Researcher: The target is a YafQ family toxin from a type II toxin-antitoxin system of Lactobacillaceae: MVYQYRPRKSFERSLTYLAQLDPTIVDETKAAILILLAGDSLPNDFQDHGLEGSYTGYREFHLRDTSKGQQPNEINDILIIYKIDDQDLIFIAVNIGSHNKLFHGHYRKNK

The starting binder is an antibody Fv: VH: QVQLVQSGAEVKKPGASVKVSCKAFGYTFIDYYMHWVRQAPGQGLEWVGWILPKTGRTNYAQKFQGRVTMTRDTSISTAYMELSRLRSDDTAVYYCARTTRYPFVLGIWGQGTMVTVSS VL: DIQMTQSPSSVSASVGDRVTIACRASESILFFLNWYQQRPGKAPQLLIYAADDLESGVPSRFSGSGSGTDFTLTINSLQPEDFATYYCQQSKTNPTTFGGGTKLEIK

Co-folded model of the target and the binder:
């Protein structure tokens, strides 16, 4: 399946901000999104999974995980939230950021 | 081998319509967007629109809204582009192009169909 | 619509030369920039997608670079078959748009 790329404004703003902090985030994001746009599964290390509760219908994967023994921050803890519209074959990039930025008290963490 | 084969050259008068066909070979026709791109003599590439053969959903460049219709026949793996109310500045080679696995990335092109609009 | 500006509009070069073609987007297109080659009388062919990824079968003398608004196609050690017109295209935002082309001619 070939999906159209449709970023939400929140994704674009967040990615632009993160790229100013660490431009290699753009390269990592590109590699992951191209896999999903081609209809392939992400490697297991991305921990791609469906979300629950108020985020039912959305998916997320881990672009970066904080190293053991470090505190999470904006550039070492990065998730991408996305949605697939199977009716119109659209990949919707919803947002990118840390667990804290994206879920600020409103969602149970799957890990 | 993946291939797109287009219908032959057309000569039309202003005000007429033209329908160009694009037959697909060597892949699952419904799985990929089909784009149409035109090129006037000595000029660059201009996007006309796309069709998704699986659903028949279309999207047209604003310049062609109301004059272009893209259709397909999935039983014969063929896409069509019809342009109406032709004028001399519609004279161009019209290409069909299939995407790669990535959206709007045009990996496979037909040979082109010359459409000449003259009085 | 996102305007794509190519420069130069034409360039003369010799076999063996290194040639660089620029493409600028009117707003950020991230990495959604593609390059096509069109030989005289032929349909365009995809060379590079996603700014710097070579399409299968494209010689390694072709490379792409850039992100955001400024992109470059580089051809190292020109061959006779490389004399053609080159187009960039943004594929981030509908409608997709092409640059005006750069004609590469033999000196």
């Amino acid at each position: 399946m070939v999906y159209q790329y449709r970023p939400r404004k929140s994704f674009e703003r967040s990615l632009t901000y993160l790229a100013q902090l660490d431009p290699t985030i753009v390269d990592e994001t590109k590699a992951a999104i191209l896999i999903l746009l081609a209809g392939d599964s992400l490697p297991n290390d991305f921990q791609d999974h469906g979300l629950e509760g108020s985020y039912t219908g959305y998916r997320e994967f881990h672009l970066r995980d904080t190293s053991k023994g470090q505190q999470p921050n904006e550039i070492n803890d990065i998730l991408i939230i996305y949605k697939i519209d199977d009716q119109d074959l659209i990949f919707i990039a919803v947002n990118i950021g840390s667990h804290n930025k994206l879920f600020h008290g409103h969602y149970r963490k799957n890990k | 081998q993946v291939q797109l084969v287009q219908s032959g050259a057309e000569v039309k008068k202003p005000g007429a319509s033209v329908k160009v066909s694009c037959k697909a070979f060597g892949y699952t026709f419904i799985d990929y967007y089909m784009h149409w791109v035109r090129q006037a003599p000595g000029q660059g590439l201009e996007w006309v629109g796309w069709i998704l053969p699986k659903t028949g959903r279309t999207n047209y460049a604003q310049k062609f809204q109301g004059r272009v219709t893209m259709t397909r026949d999935t039983s014969i793996s063929t896409a069509y582009m019809e342009l109406s109310r032709l004028r001399s500045d519609d004279t161009a080679v019209y290409y069909c192009a299939r995407t790669t696995r990535y959206p709007f990335v045009l990996g496979i092109w037909g040979q082109g169909t010359m459409v000449t609009v003259s009085s | 619509d996102i305007q794509m500006t190519q420069s130069p509009s034409s360039v003369s070069a010799s076999v063996g030369d290194r040639v660089t073609i620029a493409c600028r987007a009117s707003e950020s297109i991230l990495f959604f920039l593609n390059w096509y080659q069109q030989r005289p009388g032929k349909a365009p062919q995809l060379l590079i997608y996603a700014a710097d990824d070579l399409e299968s079968g494209v010689p390694s003398r072709f490379s792409g670079s850039g992100s955001g608004t400024d992109f470059t196609l580089t051809i190292n050690s020109l061959q006779p078959e490389d004399f053609a017109t080159y187009y960039c295209q943004q594929s981030k935002t509908n409608p997709t748009t092409f640059g005006g082309g750069t004609k590469l001619e033999i000196k």

How does it sit, numbering sequentially along each chain?

Modeller: Heavy-chain Y33 hydrogen-bonds to target Q4, while heavy-chain R57 and R101 form salt bridges with target D88 and D40. Heavy-chain CDR3 lies against the target helix bearing L34, L37 and A38. Light-chain L30, F31 and F32 meet target L15, K30 and Y5, respectively. Light-chain D52 and D53 pair with target K30, and light-chain K92 with target E12. These structures and every effect that follows come from computational prediction, not measurement.

Researcher: Does the first step, heavy-chain Y33W, enhance binding?

Modeller: No, it reduces predicted binding. The CDR1 tyrosine hydrogen-bonds to target Q4, whereas the variant has no reliable placement. The larger tryptophan may fit poorly beside that strand.

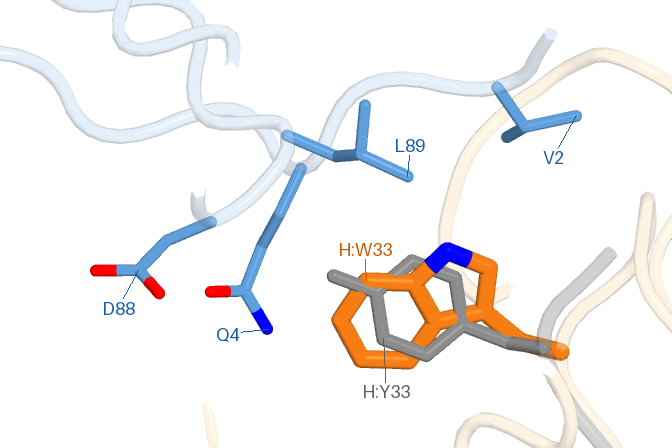
Heavy-chain Y33W near target V2 and Q4, with the old side chain gray, the new one orange and target residues blue. Throughout, dashed lines are the polar contacts of just the one model drawn; the description keeps to bonds found in a majority of the models.

Researcher: Does heavy-chain R57N with light-chain A50W help or hurt?

Modeller: It hurts predicted binding badly. Asparagine cannot keep arginine's salt bridge to target D88, and tryptophan adds bulk where the light-chain backbone hydrogen-bonds to target K30. Either could be responsible, and the new contacts are uncertain.

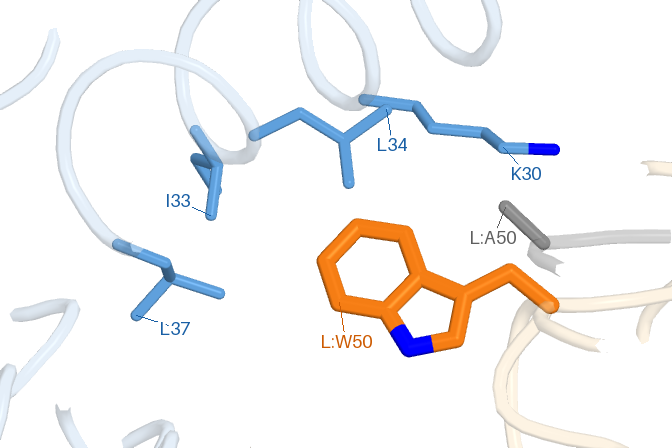
Light-chain A50W beside target K30, I33, L34 and L37.

Researcher: Does heavy-chain K54D/T99N damage the interface?

Modeller: Yes, binding is predicted to suffer. The original residues only graze target M1 and V2, and the variant's placement is unclear, so the contacts do not explain the loss.

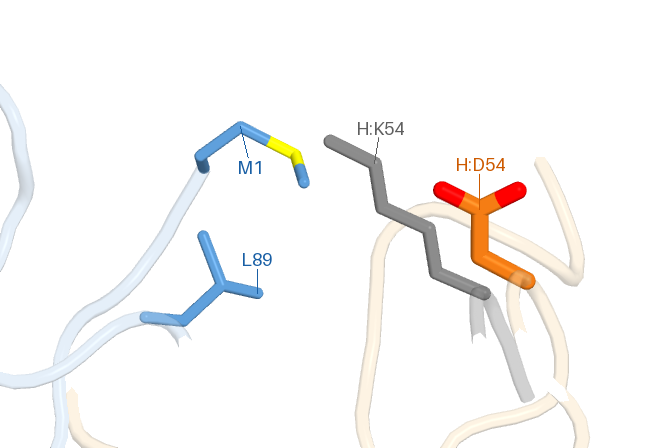
Heavy-chain K54D with target M1 and L89.

Researcher: How does heavy-chain R101L with light-chain K92Y/N94P compare with the parent sequence?

Modeller: Its predicted affinity falls far short. The substitutions remove the charges that pair with target D40 and E12, and put proline at a light-chain CDR3 position with no lasting target contact. Lost charge pairing or an altered loop could contribute, but no dependable structure emerges.

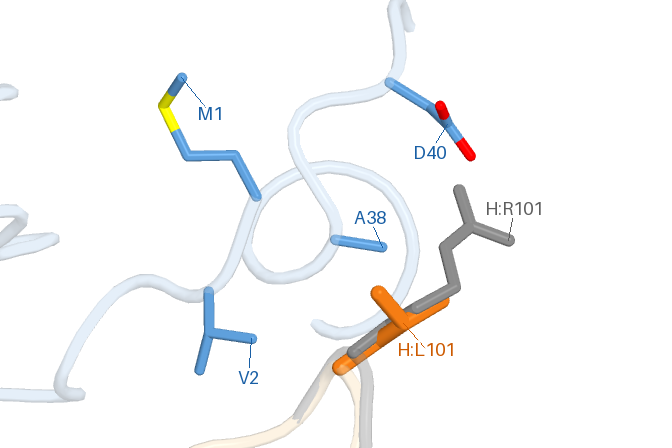
Heavy-chain R101L near target A38 and D40.

Researcher: Does heavy-chain P103Y enhance binding?

Modeller: Yes, it greatly enhances predicted binding and enters the parent sequence. The CDR3 proline rests against target Y3, Q4 and L37. Tyrosine keeps only Q4, and heavy-chain Y33 loses its hydrogen bond to that residue. The contacts alone do not explain the gain; perhaps replacing proline lets the loop settle more comfortably.

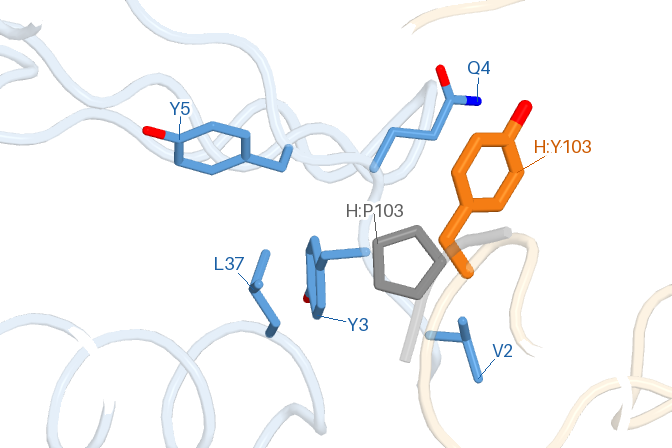
Heavy-chain P103Y among target Y3, Q4 and L37.

Researcher: Does light-chain F31Q help or hurt?

Modeller: It hurts greatly in the prediction. This CDR1 phenylalanine lies against target K30 and L34. Glutamine's position is uncertain, but its amide probably replaces the ring poorly against leucine and the hydrocarbon stem of lysine.

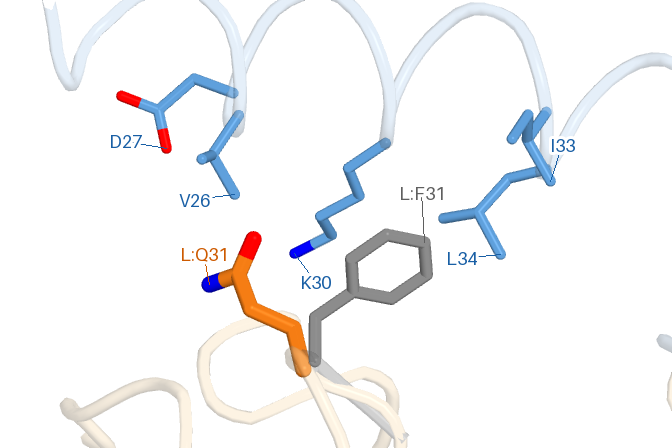
Light-chain F31Q, laid onto the parent's pose, near target K30 and L34.

Researcher: Can you tell me whether light-chain F32L/D52E damages the interface?

Modeller: Yes, modelled binding suffers severely. In the parent sequence, the ring contacts target Y5 and L37, and the aspartate pairs with target K30. Leucine stays hydrophobic and glutamate stays acidic, yet the variant finds no convincing fit, suggesting that shape or reach matters at one or both positions.

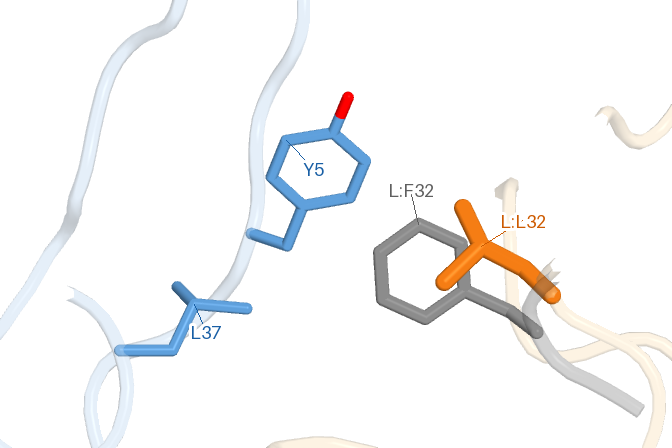
Light-chain F32L with target Y5 and L37.

Researcher: How does heavy-chain Y103V with light-chain L30Y/F31E compare with the parent sequence?

Modeller: It falls far short in predicted affinity. The old residues pack against target Q4, L15 and the K30 and L34 patch, respectively. This step shrinks the first, enlarges the second and charges the third. The resulting contacts are unresolved, and the effects cannot be separated here.

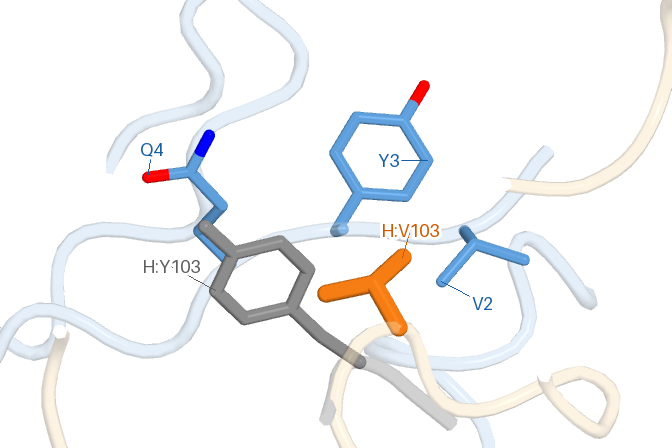
Heavy-chain Y103V, laid onto the parent's pose, beside target V2, Y3 and Q4.

Researcher: Does heavy-chain R101M enhance binding?

Modeller: No, it sharply reduces predicted binding. Methionine cannot form arginine's salt bridge to target D40, and the complex becomes uncertain. A nonpolar side chain may be poorly suited to a place beside that acid.

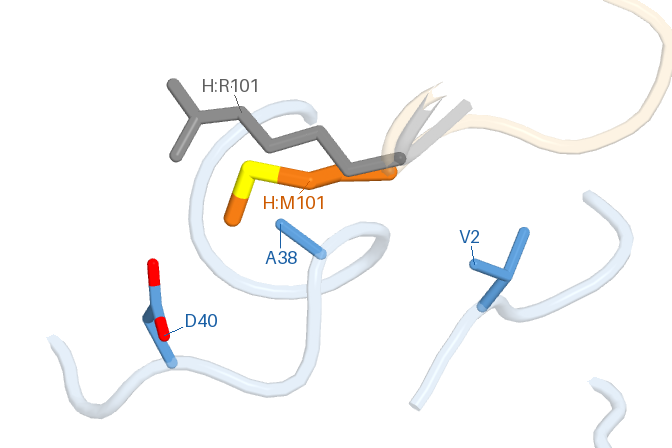
Heavy-chain R101M near target V2, A38 and D40.

Researcher: Does light-chain F31E alone help or hurt?

Modeller: It hurts computed binding severely. The ring covering target K30 and L34 is gone, and no clear arrangement replaces it. Glutamate could in principle pair with the lysine, but, as with glutamine, the result suggests that this spot needs nonpolar surface.

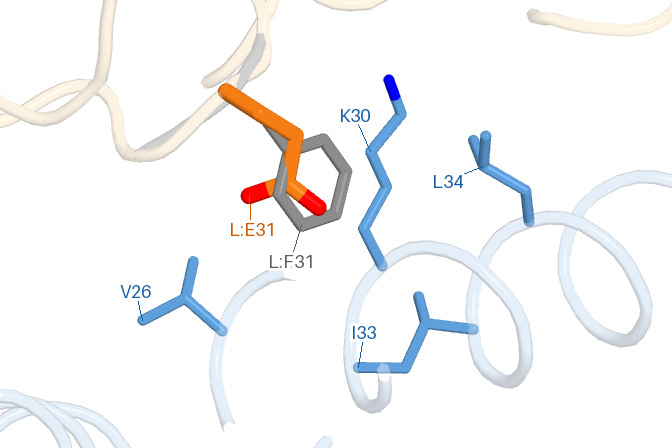
Light-chain F31E, laid onto the parent's pose, near target K30 and L34.

Researcher: Does heavy-chain Y103H/F104L damage the interface?

Modeller: No, it is predicted to benefit binding, and both substitutions join the parent sequence. Histidine keeps the packing against target Q4 and adds target V2, while heavy-chain position 104 has no consistent contact before or after. The smaller ring may fit better, though leucine could contribute by shaping the loop.

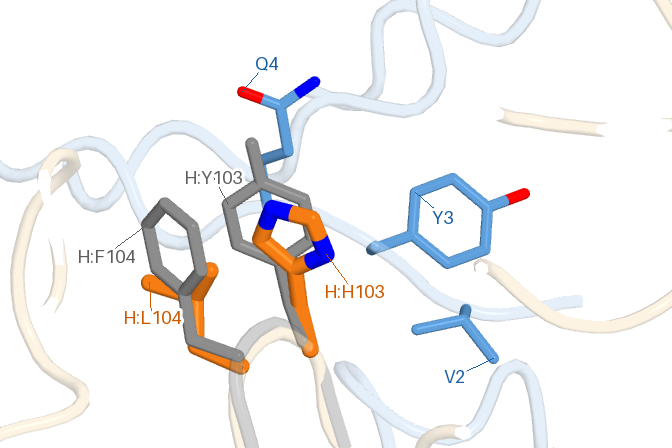
Heavy-chain Y103H/F104L with target V2, Y3 and Q4.

Researcher: How does heavy-chain Y33F with light-chain F32V compare in affinity?

Modeller: It is predicted to fall far short of the parent sequence. The tyrosine, now against target V2, loses its hydroxyl, and the ring against target Y5 and L37 becomes a short branched side chain. Either may loosen the fit, although the variant cannot be placed reliably.

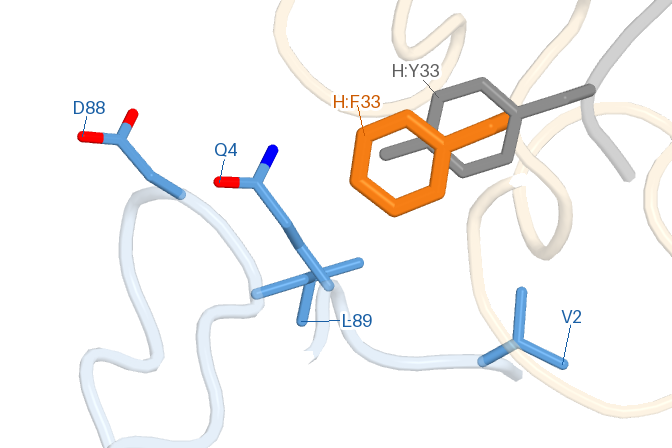
Heavy-chain Y33F near target V2 and Q4.

Researcher: Does heavy-chain R57K/T99N/R101N enhance binding?

Modeller: Yes, it enhances predicted binding, and all three are carried forward. Heavy-chain K57 preserves the salt bridge to target D88, and heavy-chain N99 brushes target V2 where threonine had no steady contact. Heavy-chain N101 gives up the bridge to target D40 and close packing on A38, only skimming target V2, L37 and A38. Meanwhile, heavy-chain Y102 gains packing against target L37. The lost bridge is thus dispensable in this setting, but no single substitution can take the credit.

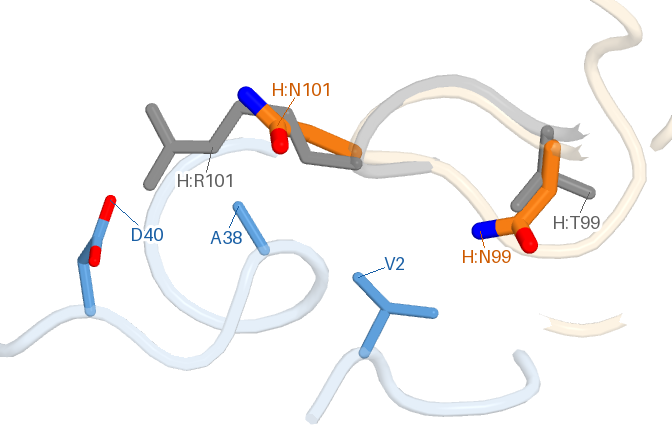
Heavy-chain T99N/R101N beside target V2, A38 and D40.

Researcher: Does heavy-chain K54D/N101K with light-chain F31W help or hurt?

Modeller: Neither: predicted binding is about the same, and the parent sequence stays. Aspartate loses a faint contact with target M1, while the new lysine packs against target A38. Tryptophan keeps target K30 and trades L34 for V26, T29 and I33. Another aromatic residue appears acceptable there, at least in this combination.

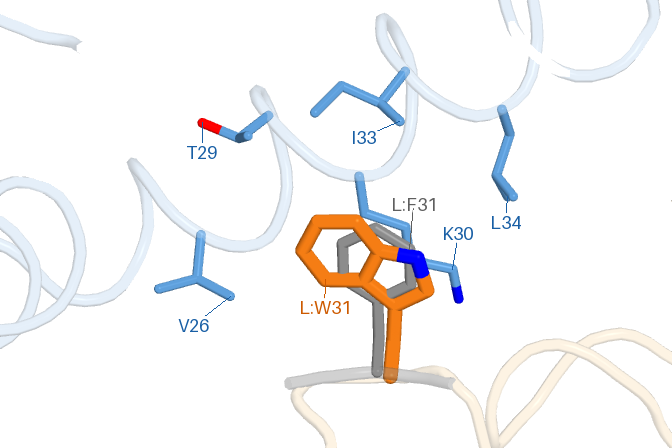
Light-chain F31W among target V26, T29, K30, I33 and L34.

Researcher: Does heavy-chain L106F damage the interface?

Modeller: No, binding is expected to hold about level, and the substitution is not kept. Neither side chain at this CDR3 position steadily engages the target, which may explain the indifference.

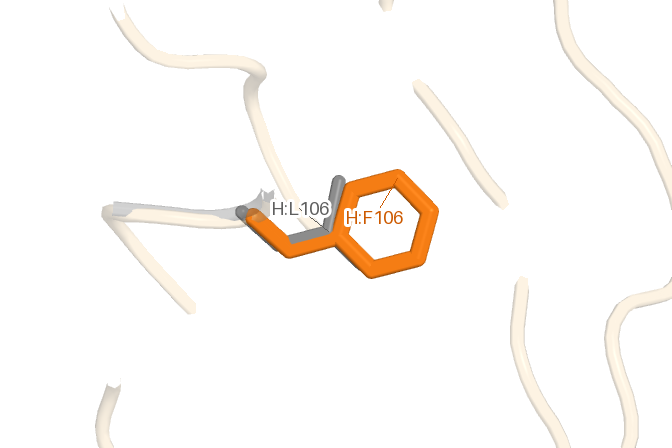
Heavy-chain L106F, with no target residue close enough to draw.

Researcher: How does heavy-chain N101T/L106F with light-chain N94E compare with the parent sequence?

Modeller: It falls short in modelled affinity. Threonine skims target V2, L37 and A38 just as asparagine does, phenylalanine makes no lasting contact, and glutamate newly grazes target Q4. These small differences do not account for the decline.

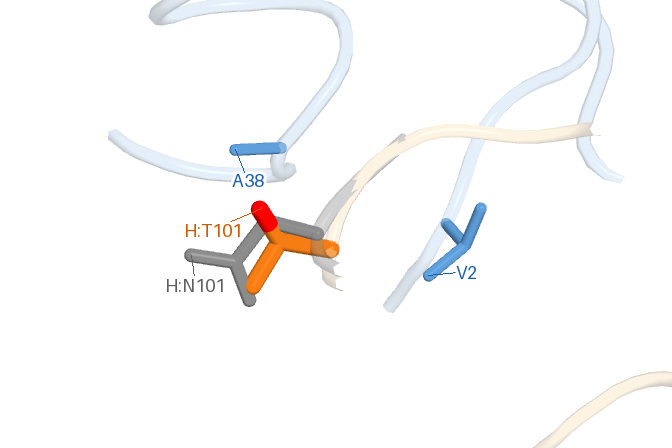
Heavy-chain N101T with target V2 and A38.

Researcher: Does heavy-chain Y33H/H103Q with light-chain F32Y enhance binding?

Modeller: No, it greatly reduces predicted binding. The heavy-chain rings being replaced lie against target V2 and Q4, and the light-chain ring against target Y5 and L37. Altered packing or a poorly accommodated hydroxyl could be responsible, but the new geometry is too uncertain to say.

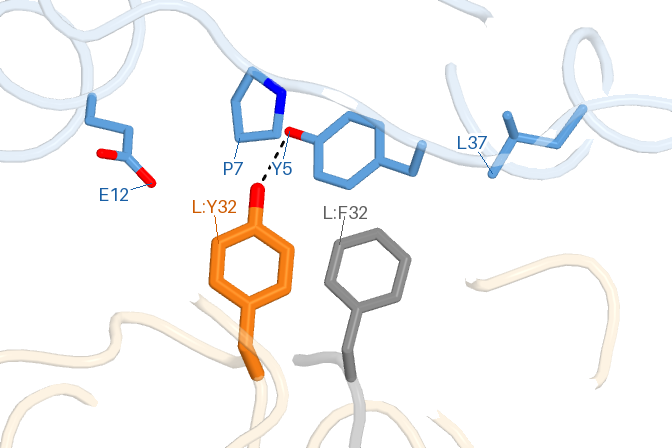
Light-chain F32Y near target Y5, P7, E12 and L37.

Researcher: Does light-chain A50E help or hurt?

Modeller: It hurts predicted binding badly. This CDR2 alanine hydrogen-bonds through its backbone to target K30, which already pairs with light-chain D52 and D53. The variant has no settled placement; glutamate may crowd the site or repel the neighbouring acids.

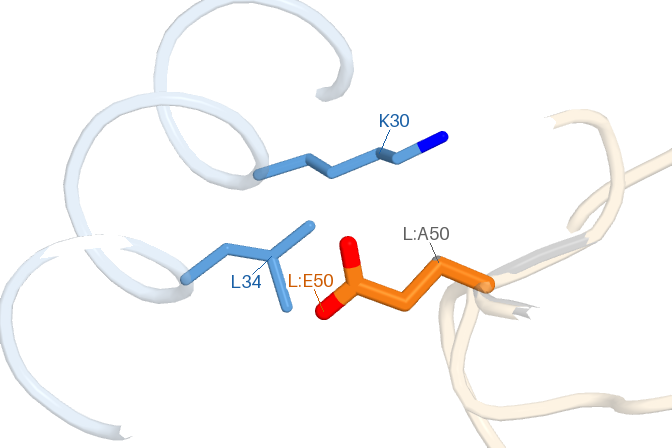
Light-chain A50E, laid onto the parent's pose, beside target K30 and L34.

Researcher: Which design comes out best overall?

Modeller: The one carrying heavy-chain R57K/T99N/R101N/P103H/F104L, with the light chain unchanged: VH: QVQLVQSGAEVKKPGASVKVSCKAFGYTFIDYYMHWVRQAPGQGLEWVGWILPKTGKTNYAQKFQGRVTMTRDTSISTAYMELSRLRSDDTAVYYCARNTNYHLVLGIWGQGTMVTVSS VL: DIQMTQSPSSVSASVGDRVTIACRASESILFFLNWYQQRPGKAPQLLIYAADDLESGVPSRFSGSGSGTDFTLTINSLQPEDFATYYCQQSKTNPTTFGGGTKLEIK

Its predicted binding is far better than the starting design's, and its interface is modelled with confidence.

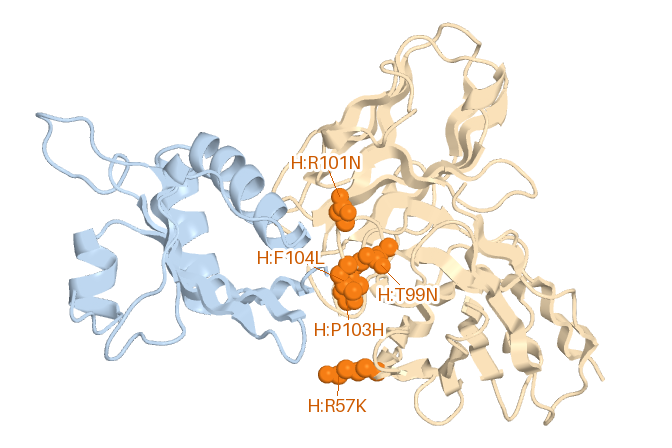
The final complex, with the target pale blue, the binder pale orange and side chains that differ from the start as orange spheres.

Researcher: What does this target want from a binder?

Modeller: The predictions favor an aromatic residue at light-chain 31 against the target's K30 helix, phenylalanine at light-chain 32 against target Y5 and L37, and a small residue at light-chain 50. The best design also keeps light-chain D52 and D53 around target K30, light-chain L30 on target L15 and light-chain K92 by target E12, though none is varied alone.

They favor heavy-chain Y33 against target V2, a positive charge at heavy-chain 57 for target D88, and heavy-chain Y102 retained on target L34 and L37. At heavy-chain 103, beside target Q4, tyrosine does far better than proline, and histidine together with heavy-chain L104 does better again. Heavy-chain 101 appears to suit polar side chains without requiring a charge.

They argue against glutamine or glutamate at light-chain 31, glutamate at light-chain 50, tryptophan at heavy-chain 33 and methionine at heavy-chain 101. Replacing light-chain F32 also looks risky, although that evidence comes only from combined substitutions.